Designing a nanobody against a streptococcal DegV family protein

The target is a DegV family protein from Streptococcus, possibly a single domain of it: MTKNKIVTDSSITIEPQVVEDLEITIVPLSVMVDGVVYSDADLKEGEFLHLMQSSKNLPKTSQPPVGVFAEIFETLGETADKIISIHMSHALSGTVEAARQGATLANVDVTVIDSSFTDQALKFQVVEAAKLAKEGADF

The starting binder is a 117-residue nanobody: DVQLVESGGGVVQPGGSLRLSCVASGYTVGAYGDGWYRQAPGKEREKVAHIMRVGILDYADSAKGRFTISRDESKNTVYLQMNSLRPEDTAAYYCRAFNIDVRVEYWGQGTLVTVSS

Here is the predicted structure of the unmutated complex.
């Protein structure tokens, strides 16, 4: 039976229960506020709001480092036959390109997909891929 | 020198709980990927849980919903909270640190967990 794992980035708008139920891995984007860079994963509930309220400038997001993708792909690949990594449009971010570079560094079978979207449209693609993976579909 | 020392194993009844600890030295917890693996008699070693440098968690299907991996950087320790234990969880449990930058892994000596009535 083929075991496929689904990866996406934190630009997706998706319910936490769906992420848990479908076993989706979300790669955190980097967030910059007033010149200080944070990982989405490091910001606790309410901390981002505090930063926005205390900051003079709007926060910016940036792609995860290539090394973060490499770690994720290698680690998940220990128990997967293939990884499908689906990301927000290249027109919005270098995230999909960083994922492609990370995939070349990891010694696992990774397919990186430019969804051409973000938010809810990204959710549709990711959820469908995750349902197929849970059913044992080959990619 | 990287060293990992597990503790917290023991004998527990089905439905019980145990908390495993892995005290690290030679690196700061969070700088590598950290995880727990187990090996039951007659079986191959298998991943139980892993926490990546970025904080992303990966659980084996057998552990989901019952086990929680965490780390405490102030104590340089990685934990595995095991709840709702079953006889099939009986195994030697090993802590693993993985430095992906040079592709080197480190293992502890293991701690034995026995789940029986």

Both chains are numbered sequentially, without an antibody numbering scheme. Nothing here is measured in a laboratory: structures and outcomes alike are computed predictions.

The site centers on a target helix bearing acidic Glu71, Glu74 and Glu78 alongside Val68, Ile72, Thr75 and Leu76. A nearby target strand supplies Lys3 and Lys5. The binder lays CDR2 against the helix, while CDR3 and framework residues add salt bridges. Each trial modifies the current lead, initially the starting design.

1. Compared with the starting design, the binder carrying Phe98Trp/Val104Arg shows a predicted gain in affinity. In CDR3, Phe98 only grazes target Glu74, and neither Trp98 nor either residue at 104 holds a persistent contact. Added positive charge might suit the acidic helix, but the contacts leave the gain unexplained. This variant becomes the current lead.

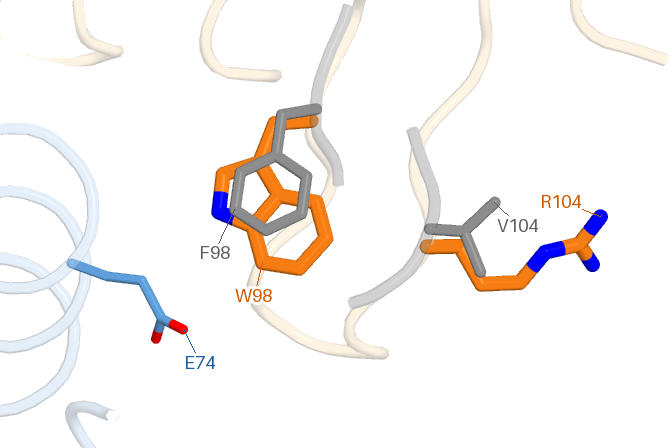
Phe98Trp/Val104Arg with target Glu74; in close-ups, old side chains are gray, new ones orange and target residues blue. Each close-up shows one of several predicted models, with close polar atoms joined by dashes; the text counts only contacts that most of the models share.

2. The Arg53Lys/Ile56Leu variant is predicted to bind about as well as the current lead. In CDR2, Lys53 keeps the backbone hydrogen bond to target Glu71 but loses arginine's salt bridge and packing. Leu56 retains target Ile72 and releases Thr25. A new backbone hydrogen bond from binder Val54 to target Glu71 may compensate. Neither substitution is kept.

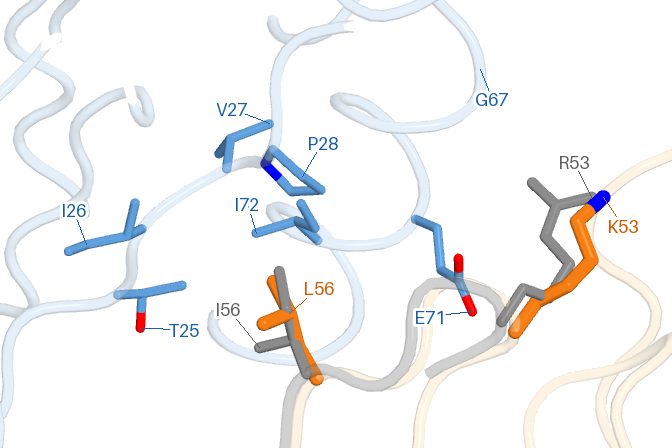
Arg53Lys/Ile56Leu with target Thr25, Glu71 and Ile72.

3. Gly33Asn leaves predicted affinity essentially unaltered. Glycine in CDR1 scarcely reaches target Glu71, whereas the asparagine amide hydrogen-bonds to target Glu71 and Thr75. Such bonds may merely repay the cost of displacing water. The current lead stands.

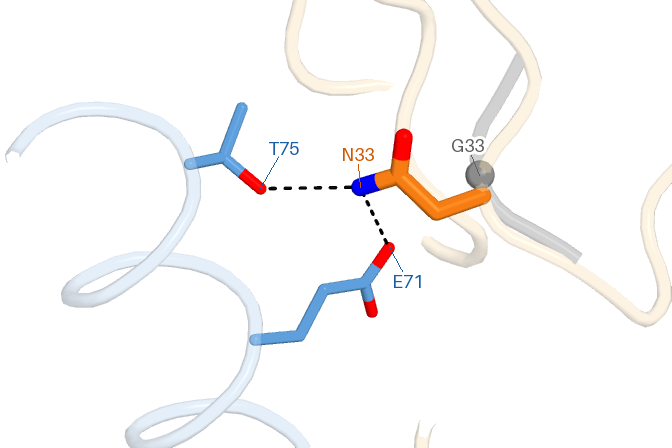
Gly33Asn with target Glu71 and Thr75.

4. Met52Glu/Asp58Gln/Arg103His greatly weakens predicted binding and is discarded. The model cannot place the variant reliably, so only the old contacts guide us. Met52 lies against target Glu71, Ile72, Thr75 and Leu76, an unpromising place for a carboxylate. Asp58 and Arg103 form salt bridges with target Lys5 and Glu74, respectively. Any of these substitutions could be responsible.

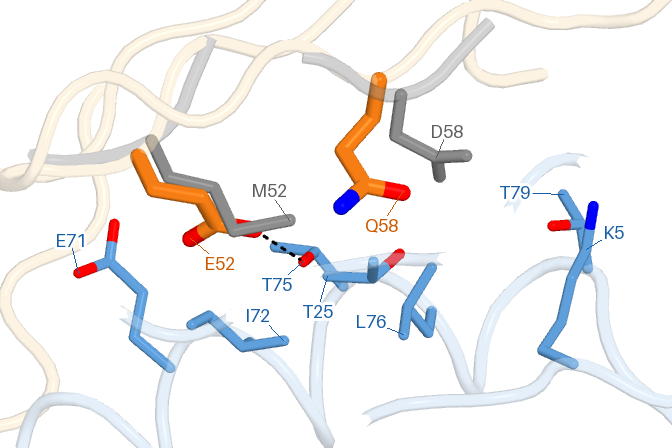
Met52Glu/Asp58Gln with target Lys5, Glu71, Ile72, Thr75 and Leu76.

5. Relative to the current lead, Arg53Ala/Ile100Leu shows a predicted loss of affinity. Ala53 retains only the backbone hydrogen bond to target Glu71. In CDR3, Leu100 preserves contact with target Ala70 and Glu71 and adds Glu74. Lys53 also lacks the salt bridge, without evident cost, so the contacts offer no clear explanation. The pair is dropped.

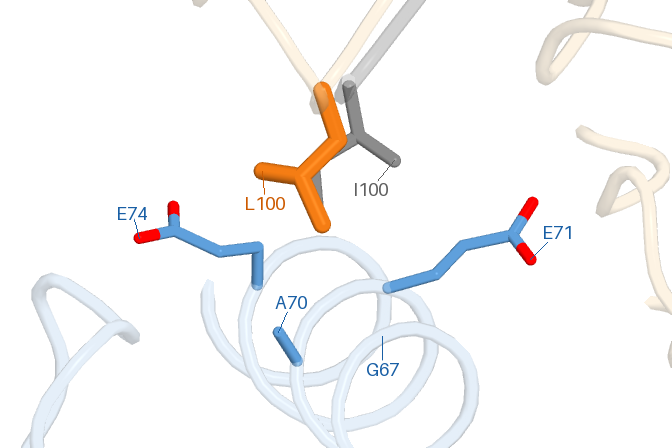
Ile100Leu with target Ala70, Glu71 and Glu74.

6. The Arg53Tyr/Asp58Tyr variant is predicted to bind far worse, with no dependable pose. Bulky neutral rings replace the charged partners of target Glu71 and Lys5. Asp58 also rests against target Leu76, where tyrosine may fit poorly. Neither substitution is retained.

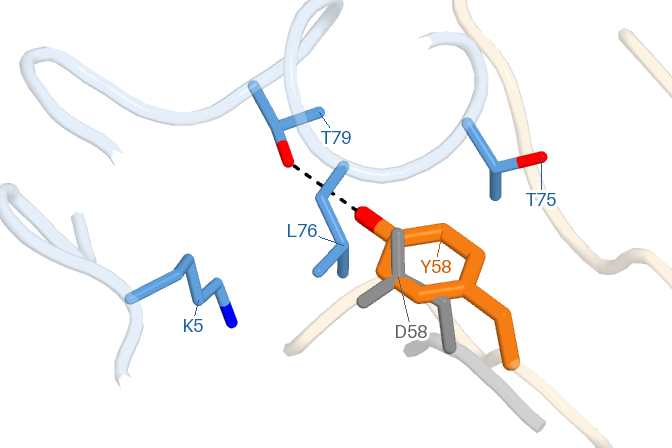
Asp58Tyr with target Lys5 and Leu76.

7. Ile56Val/Ile100Tyr/Arg103Lys makes little difference to predicted affinity. Lys103 preserves the salt bridge to target Glu74, and Tyr100 adds packing and a hydrogen bond there. The shorter Val56, however, only brushes target Thr25 and Ile72, and binder Met52 and Arg53 lose some contact with target Glu71. Gains and losses may cancel, and the current lead stays.

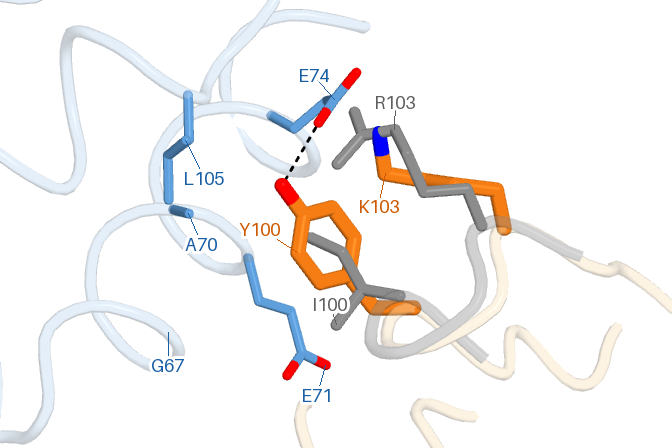
Ile100Tyr/Arg103Lys with target Ala70, Glu71 and Glu74.

8. Met52Phe strengthens predicted binding. The ring keeps contact with target Glu71, Ile72 and Thr75 but gives up Leu76. Nearby, binder His50 gains a hydrogen bond to target Glu71, while binder Lys47 loses its salt bridge to target Glu78. A rigid, flat side chain plausibly fits this helix face better than flexible methionine. The variant becomes the current lead.

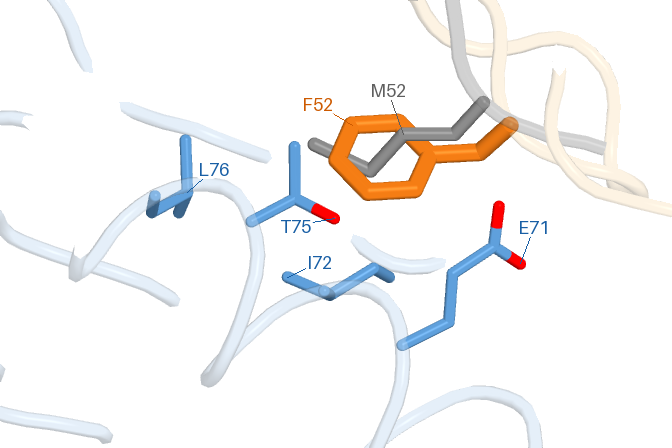
Met52Phe with target Glu71, Ile72, Thr75 and Leu76.

9. Against the current lead, Phe52Leu/Arg96Ile shows a large predicted loss of affinity and is set aside. Its position on the target is uncertain. The pair removes both the ring over target Ile72 and the CDR3 salt bridge to target Glu78, and either loss could matter.

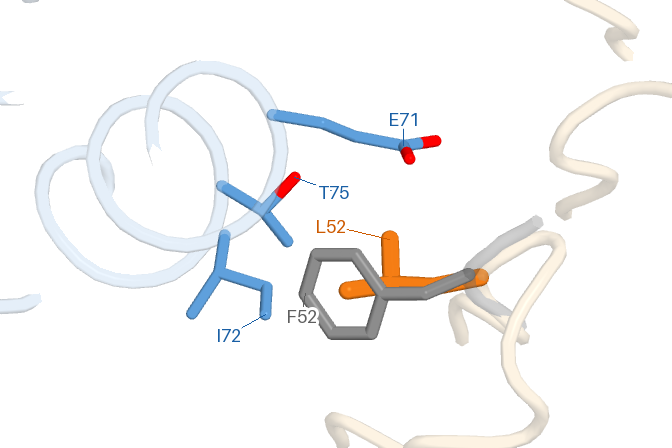
Phe52Leu with target Glu71, Ile72 and Thr75.

10. The His50Asn variant is predicted to bind worse. Asparagine in CDR2 still meets target Thr75 but loses histidine's hydrogen bond to target Glu71, and binder Ile56 shifts from target Ile72 to Pro28. The smaller side chain probably has too little reach, so His50 stays.

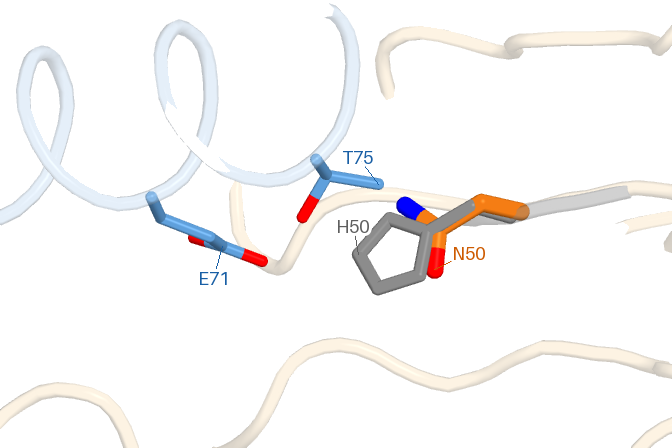
His50Asn with target Glu71 and Thr75.

11. Phe52Leu/Val54Phe sharply decreases predicted affinity, leaving no credible arrangement of the complex. Val54 sits against target Pro28 and Val68, where a ring may be too bulky. Leu52 recurs from trial 9, casting suspicion on it, although neither trial isolates it. The current lead is unchanged.

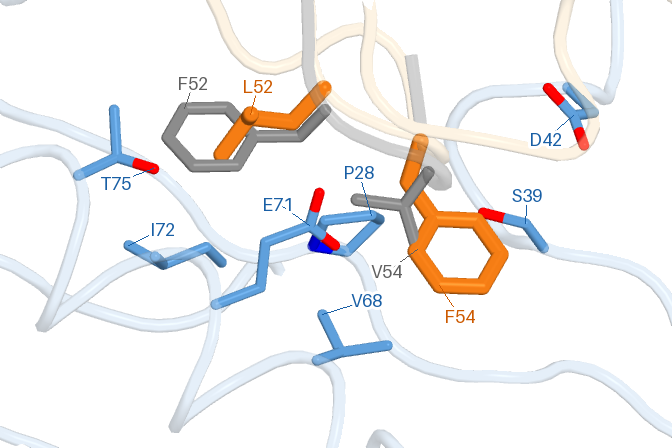
Phe52Leu/Val54Phe with target Pro28, Val68, Glu71, Ile72 and Thr75.

12. Thr28Ala/Phe52Met weakens predicted binding and is not adopted. Binder position 28, in CDR1, has no lasting target contact with either side chain. Met52 regains target Leu76, but binder His50 loses its hydrogen bond to target Glu71. This mirrors trial 8 and points to the missing ring as the likely cause.

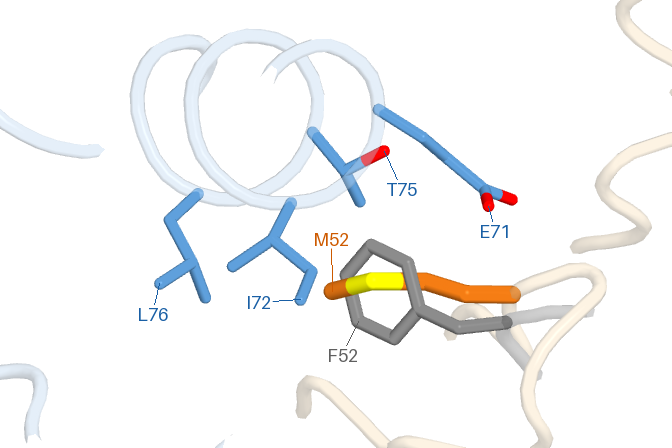
Phe52Met with target Glu71, Ile72, Thr75 and Leu76.

13. Compared with the current lead, Phe52Lys/Arg96Lys shows a steep predicted drop in affinity, without a trustworthy pose. Lys52 would bring charge to the partly nonpolar patch around target Ile72. Lys96 keeps its charge but may not reproduce arginine's geometry with target Glu78. Both are dropped.

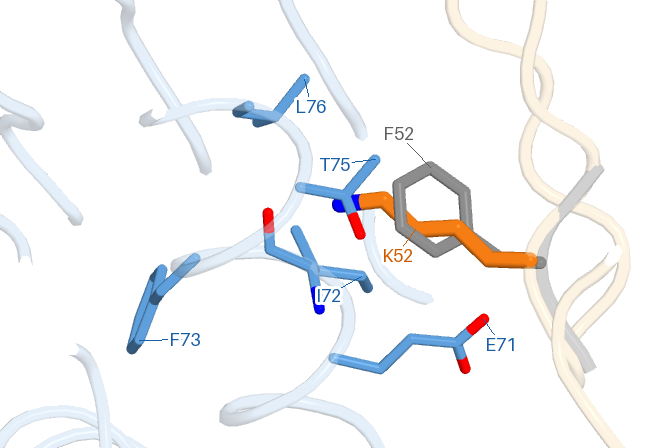
Phe52Lys, laid onto the earlier design's pose, with target Glu71, Ile72 and Thr75.

14. The His50Tyr/Arg53Gln/Leu57Thr variant is predicted to bind better. Tyr50 keeps the hydrogen bond to target Glu71 and the contact with Thr75, and now also presses against Glu71. Gln53 retains its backbone hydrogen bond to target Glu71 but gives up the salt bridge and a hydrogen bond to the backbone of target Gly67. Binder position 57 remains out of contact. Binder Lys47 recovers its salt bridge to target Glu78, and binder Trp98 settles against target Glu74. Tyrosine's reach is a plausible contributor, though not isolated. All three substitutions enter the current lead.

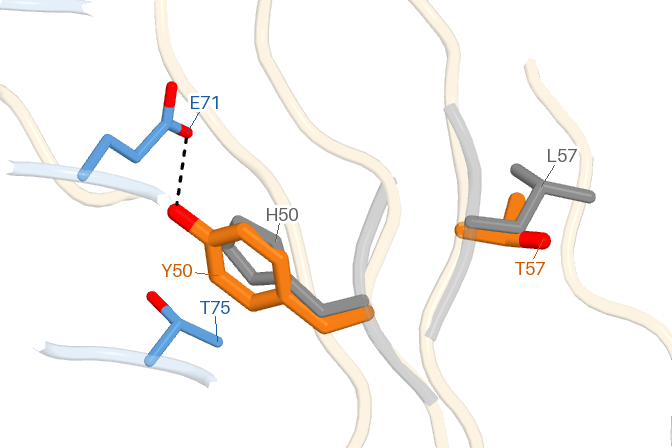
His50Tyr/Leu57Thr with target Glu71 and Thr75.

15. Ile56Thr/Asp58Tyr greatly decreases predicted affinity, and the binder cannot be placed with confidence. Threonine puts a smaller, polar group where Ile56 meets target Ile72, and Tyr58 again removes the charged partner of target Lys5. The pair is discarded.

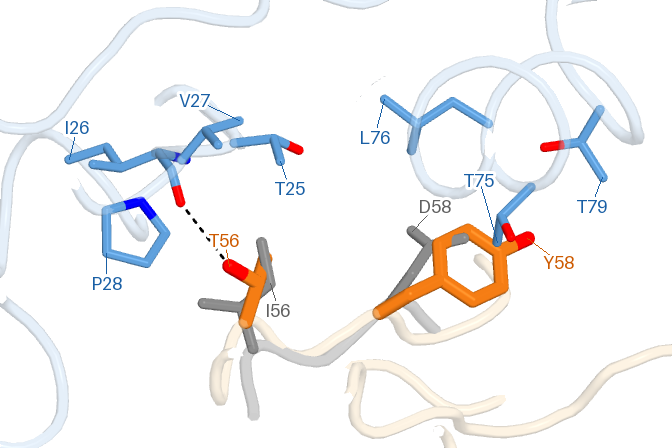
Ile56Thr/Asp58Tyr with target Thr25, Pro28 and Leu76.

16. Asp34Leu/Val102Thr weakens predicted binding. Neither binder position contacts the target consistently, before or after. Binder Tyr50 loses its packing against target Glu71, while binder Gly33 gains a backbone hydrogen bond to it. The effect is presumably indirect, and the current lead stands.

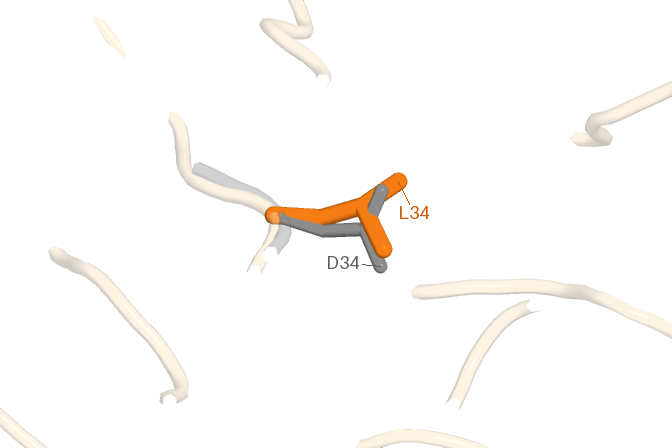
Asp34Leu, with no target residue close enough to be drawn.

The best design overall comes from trial 14 and carries His50Tyr/Met52Phe/Arg53Gln/Leu57Thr/Phe98Trp/Val104Arg. It has a confidently modelled interface and is predicted to bind far better than the starting design.

Its sequence is: DVQLVESGGGVVQPGGSLRLSCVASGYTVGAYGDGWYRQAPGKEREKVAYIFQVGITDYADSAKGRFTISRDESKNTVYLQMNSLRPEDTAAYYCRAWNIDVRREYWGQGTLVTVSS

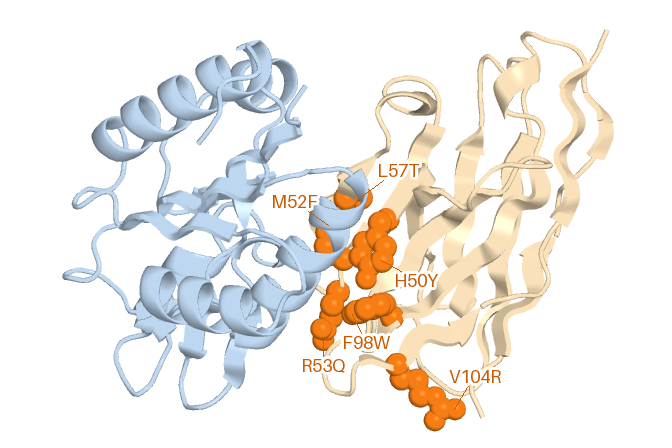
The final complex, with the target pale blue, the binder pale orange and side chains that differ from the start as orange spheres.

What does this target want? The predictions favor an aromatic center in CDR2. Binder Phe52, the best-supported choice, covers target Glu71, Ile72 and Thr75, while position 50 suits a ring that can hydrogen-bond to target Glu71. Aliphatic Val54 and Ile56 meet the nonpolar surface beside them, and Trp98 and Ile100 lie along the helix. Position 53 keeps its backbone hydrogen bond without needing a positive charge.

Around this center, the predictions favor complementary charges: binder Lys47 and Arg96 for target Glu78, arginine or lysine at binder 103 for target Glu74, and binder Asp58 for target Lys5. They argue against shrinking position 50 and, more tentatively because the substitutions come in combinations, against charge or leucine at 52, bulk at 54, and replacing Asp58 or Arg96. Extra contacts alone do not guarantee better predicted binding.